The starting design is a 63-residue minibinder that lays two helices across the strands and loops of its target, a cohesin domain-containing protein from Pseudomonadota. Nothing here is measured: every structure and every effect on binding is a prediction.

Target sequence: MIKQLKAAIAGIALYAASGVADAAIDLHFAPLNQTADTIEIGLSISGLGDAALGTYDFNIQFESTHLAFAGVAFGDPVLGNELDVFNLGGNSVAADLLAPGVLNLFESSLDDAADLQALQADSFMLAVIRFNVLRSGSSELDLLINSLADAGGDGLSANTAQLTVNPVAAVPLPGMFWPMVGGFWVVFKRRRG

Starting binder: MKTKAQKELEESYERLKKRMDKVLELPKKNYSPEQAELRYNQFMKAIDEYLEKLLAAIKAAEQ

On binder helix 1, S12 and R15 engage target D112, L16 rests against target L110, and R19 hydrogen-bonds to the target backbone at S109, D111 and A151. Binder K22 pairs with target D154, while binder K28 and Y31 lie against target N146. On helix 2, R39 forms salt bridges with target D57 and D96, Q42 hydrogen-bonds to target S92, and F43 and Y50 help cover target L110. This design is the first lead, and each mutant is built on and compared with the current lead.

## Mutant 1: R39K+Q42S

R39K+Q42S is predicted to weaken binding greatly. In the lead, R39 bonds to target D57, D96 and N104, Q42 bonds to target S92 and V93, and both touch target F106. The mutant cannot be placed reliably. Lysine lacks arginine's broad hydrogen-bonding group and serine lacks glutamine's reach, so either could be responsible.

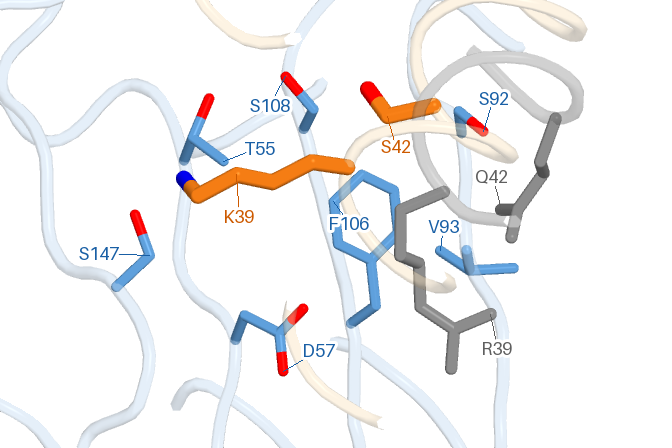
R39K+Q42S overlaid on the earlier pose near target D57, S92 and F106, with old side chains gray, new ones orange and target residues blue. These views use one predicted model apiece and draw its polar contacts as dashes; some don't hold up in repeat predictions, and the text doesn't count them.

## Mutant 2: L16V

L16V is expected to enhance affinity and becomes the current lead. Valine keeps leucine's contact with target L110. Binder I47 now meets L110 too, and binder R19 reaches target G153, although R39 loses its salt bridge to target D57. The smaller side chain may let the helices settle more closely around this loop.

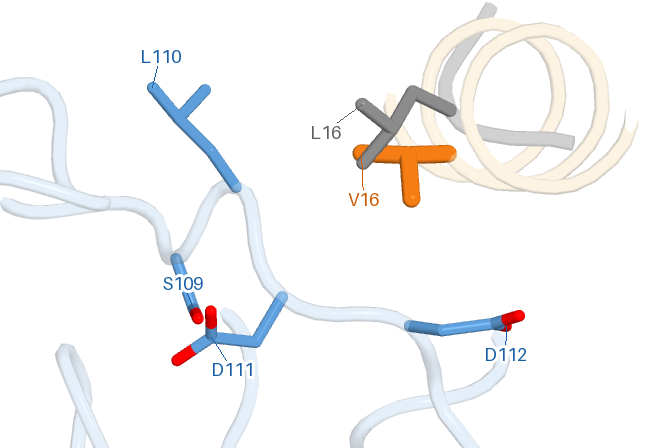
L16V beside target residues S109 to D112.

## Mutant 3: V16Y+I47F

With V16Y+I47F, predicted affinity falls sharply. Both original side chains touch target L110, and no dependable binding mode emerges for the mutant. Aromatic rings probably crowd this spot, though their separate effects are unknown.

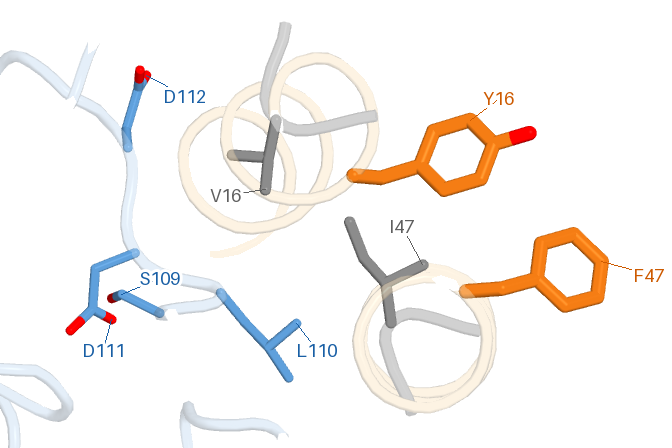
V16Y+I47F overlaid on the earlier pose around target L110.

## Mutant 4: K28N

K28N is expected to be a much weaker binder. The lysine only grazes target N146 and S147, whereas asparagine sits against N146 and hydrogen-bonds to its backbone. Binder R39 regains target D57, and binder Y50 loses target G89. These contacts do not explain so large a drop.

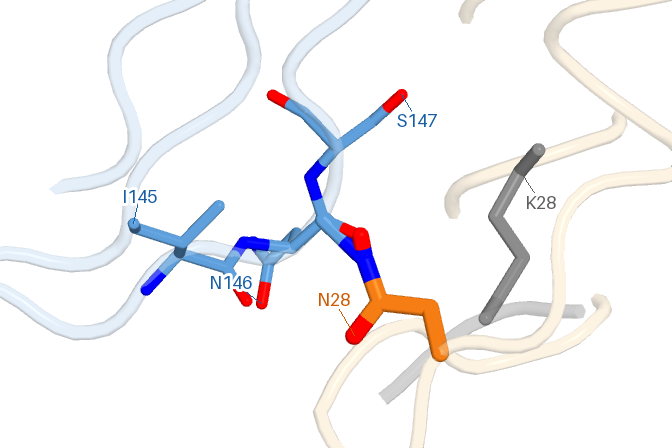
K28N next to target I145, N146 and S147.

## Mutant 5: R39G

R39G is predicted to diminish binding severely. The arginine pairs with target D96, hydrogen-bonds to target N104 and lies against target A94 and F106. Glycine has no side chain to do this work and may also loosen the helix; the binder's placement becomes uncertain. This single change points to R39 as an anchor.

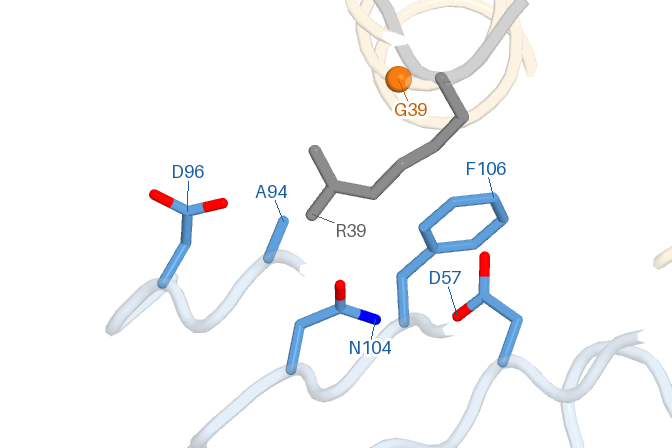
R39G among target A94, D96, N104 and F106.

## Mutant 6: R15L

R15L is expected to reduce affinity greatly. Leucine cannot replace the arginine's salt bridge to target D112, and the complex has no reliable arrangement. The lost charge pair is one possible cause; a nonpolar group beside an exposed carboxylate is another.

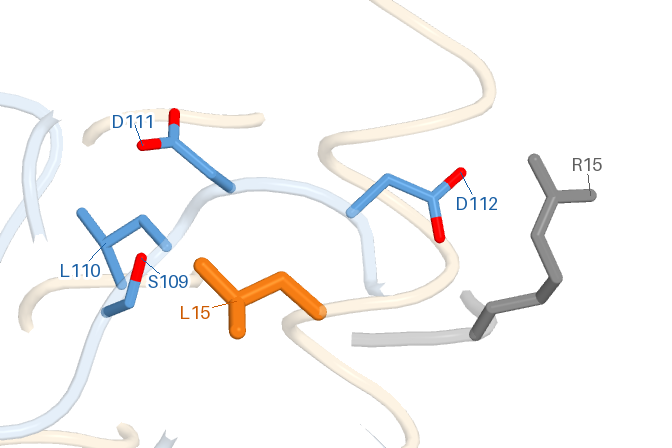
R15L overlaid on the earlier pose near target D111 and D112.

## Mutant 7: D21K

D21K leaves predicted affinity about the same and is not kept. Neither side chain has a lasting contact with the target, which probably explains why the charge can be reversed. Binder V23 gains a contact with target A149, to no evident benefit.

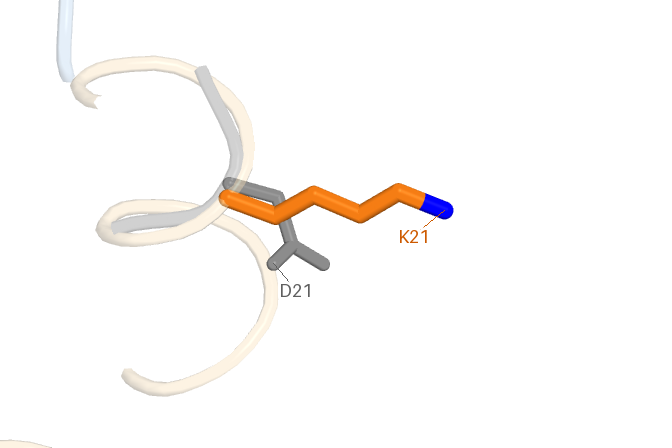
D21K, with no target residue near enough to draw.

## Mutant 8: N30H+Y50F

N30H+Y50F is predicted to weaken binding. Histidine touches target L144 as asparagine does, and phenylalanine keeps the tyrosine's contacts with target L88, G89, G90 and L110. The unchanged contacts neither explain the loss nor assign it to one mutation.

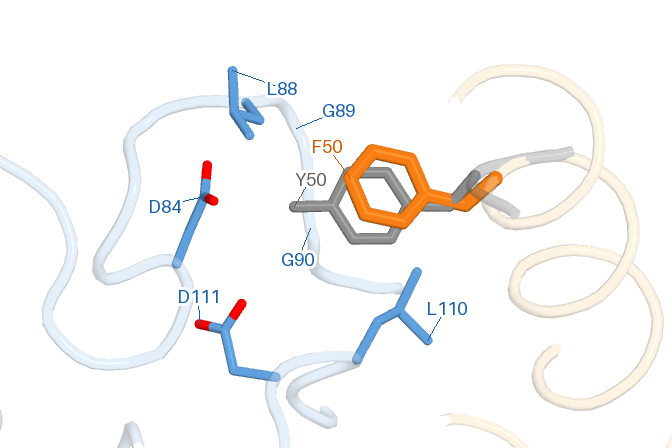
Y50F against target L88, G89, G90 and L110.

## Mutant 9: S12H

Predicted affinity falls with S12H. Serine hydrogen-bonds to target D112, while histidine bonds to the target backbone at L110 and D112 and also touches D111. Despite other new contacts, binder Q42 loses its bond to the backbone of target V93. The larger ring may shift the binder at the expense of helix 2.

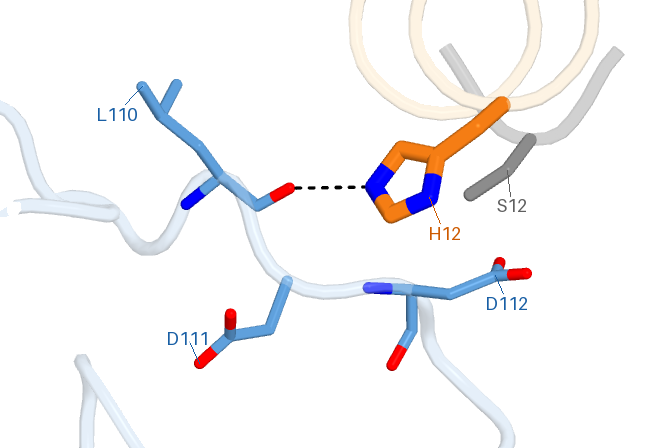
S12H beside target L110, D111 and D112.

## Mutant 10: F43T

F43T is predicted to strengthen binding and joins L16V in the current lead. Phenylalanine lies against target S108 and L110, whereas threonine meets target S92 and hydrogen-bonds to it. Binder Y13 now engages target L110 as binder I47 lets go, and binder M20 reaches target S108. A small polar residue seems to suit this serine-bearing surface better than a ring.

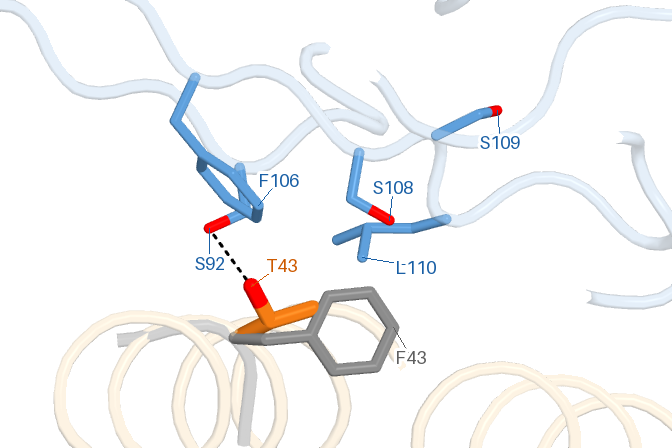
F43T near target S92, S108 and L110.

## Mutant 11: R15E

R15E makes little difference to predicted binding, and the lead keeps arginine. The salt bridge to target D112 disappears, and glutamate finds no stable partner. Binder V16 shifts from target L110 to D112, and binder Y31 bonds to target D57, perhaps compensating. The salt bridge appears dispensable in this lead, so the R15L result may reflect leucine's nonpolar character or the earlier background.

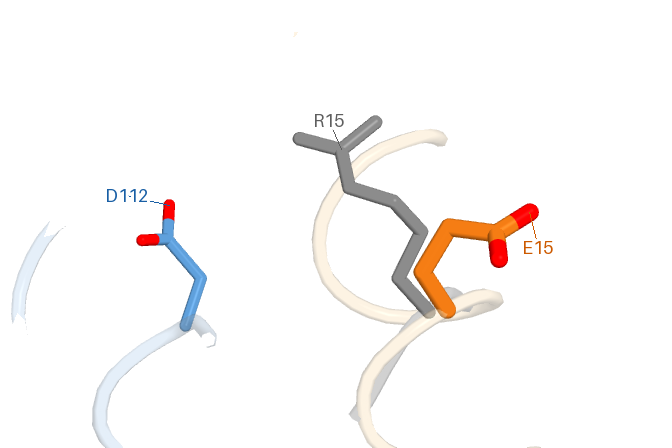
R15E with target D112.

## Mutant 12: Y50F

Y50F alone is expected to leave affinity essentially unchanged and is not adopted. Either ring covers target L88, G89, G90 and L110, suggesting that the hydroxyl adds little here. N30H becomes the likelier cause of the loss in mutant 8, although the lead has since changed.

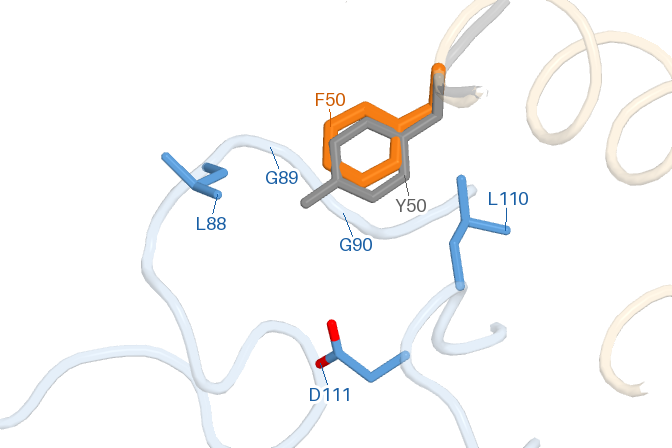
Y50F beside target L88 to G90, L110 and D111.

## Mutant 13: K29S

Predicted affinity holds steady with K29S, and the lead stays as it is. Lysine only brushes target I145 and N146, and serine makes no persistent contact. This peripheral side chain appears to contribute little.

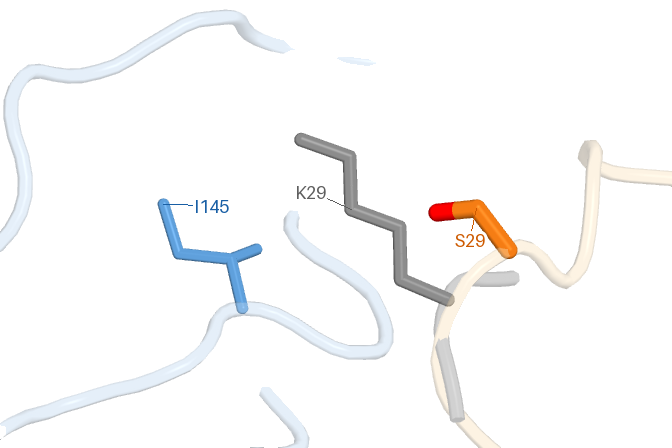
K29S near target I145.

## Mutant 14: K28P

K28P is expected to bind about as well as the current lead and is not carried forward. Proline gives up the lysine's contacts with target N146 and S147 at no apparent cost. The K28N result therefore probably reflects something about asparagine or that earlier lead, rather than a need for lysine.

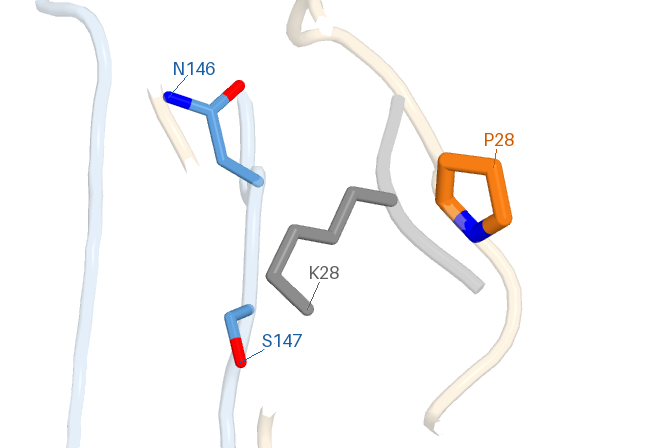
K28P near target N146 and S147.

## Mutant 15: P27M+L51Y

P27M+L51Y is predicted to boost binding, and both mutations enter the current lead. Proline scarcely reaches target N146, but methionine extends onto target D57 and F106. Leucine has no regular partner, while tyrosine hydrogen-bonds to the backbone of target L110. Binder Y13 loses its hold on L110, binder A46 gains contact there, and binder Y31 bonds to target N59. Each new side chain may fill unused space, but neither is tested alone.

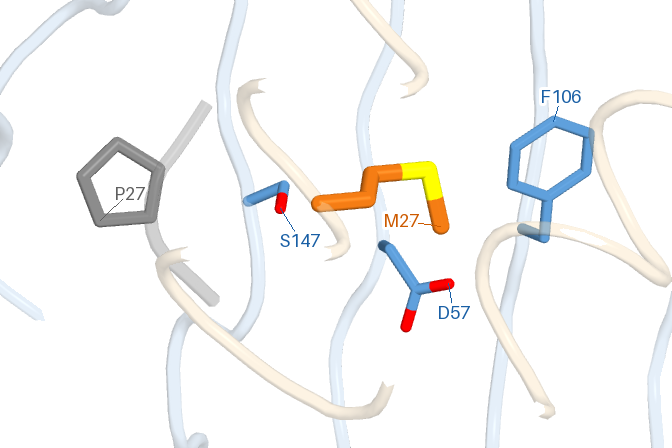
P27M near target D57, F106 and S147, with the old binder overlaid on the new pose.

## Mutant 16: Y31Q

Y31Q has no appreciable effect on predicted affinity, so tyrosine stays. Glutamine keeps the contact with target N146 and trades a hydrogen bond to target N59 for one to D57. Binder N30 gains a bond to target N146, while binder Q35 loses its bond to target N104. The exchanges seem to balance.

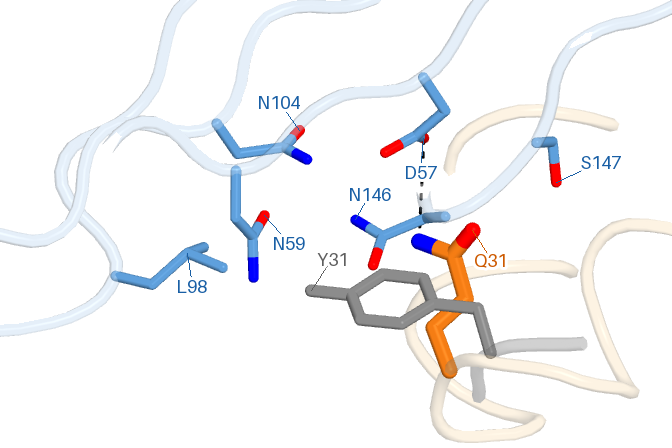
Y31Q among target D57, N59 and N146.

## Mutant 17: N30L+R39A

N30L+R39A is expected to be a far weaker binder. Leucine meets target N146 more fully than asparagine does, but alanine loses the arginine's interactions with target D96, N104 and F106. Binder Y31 and Q35 also lose hydrogen bonds. Given R39G, removing the arginine is the likely main cause, though N30L may contribute.

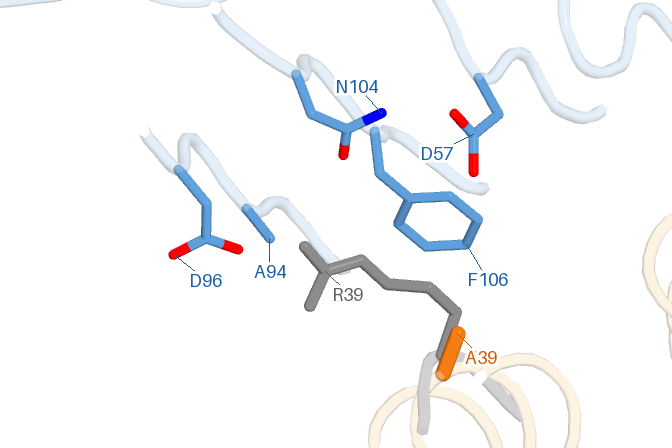
R39A facing target D96, N104 and F106.

## Mutant 18: M20Q

With M20Q, predicted binding is about the same, and methionine is retained. Glutamine replaces faint contacts with target T55 and S108 by a hydrogen bond to S108. That bond may only repay the cost of taking the amide out of water.

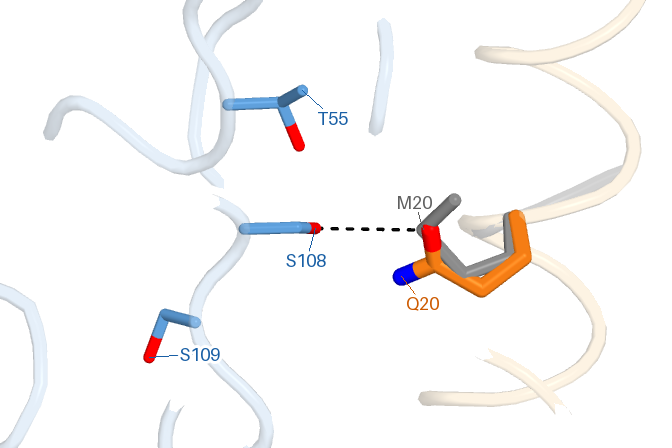
M20Q near target T55, S108 and S109.

## What the target wants

The best design overall is mutant 15, which carries L16V+P27M+F43T+L51Y and is expected to be a far stronger binder than the start.

Final binder: MKTKAQKELEESYERVKKRMDKVLELMKKNYSPEQAELRYNQTMKAIDEYYEKLLAAIKAAEQ

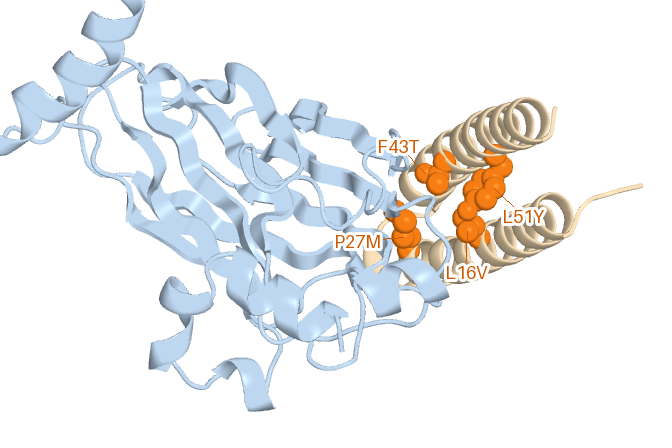
The final complex, with the target pale blue, the binder pale orange and side chains that differ from the start as orange spheres.

The predictions most clearly favor arginine at binder position 39, where it serves target D96, N104 and F106 together. Every mutant lacking it is predicted to bind far more weakly. Binder R19 and K22 hold the target loop from A151 to D154, and binder Q42 bonds to target S92 and V93, though none is tested on its own.

Around target L110, the predictions favor a compact valine at binder position 16 and accept either tyrosine or phenylalanine at 50. They prefer serine to histidine at 12, and threonine to phenylalanine at 43, facing target S92. Methionine at 27 and tyrosine at 51 are favored as a pair. Binder positions 20, 21, 29 and 31 tolerate the changes tried, so an added hydrogen bond need not raise predicted affinity.

The changes to avoid in the binder, according to these predictions, are removing R39, placing aromatic rings at both 16 and 47, and introducing leucine at 15, asparagine at 28 or, less certainly, histidine at 30.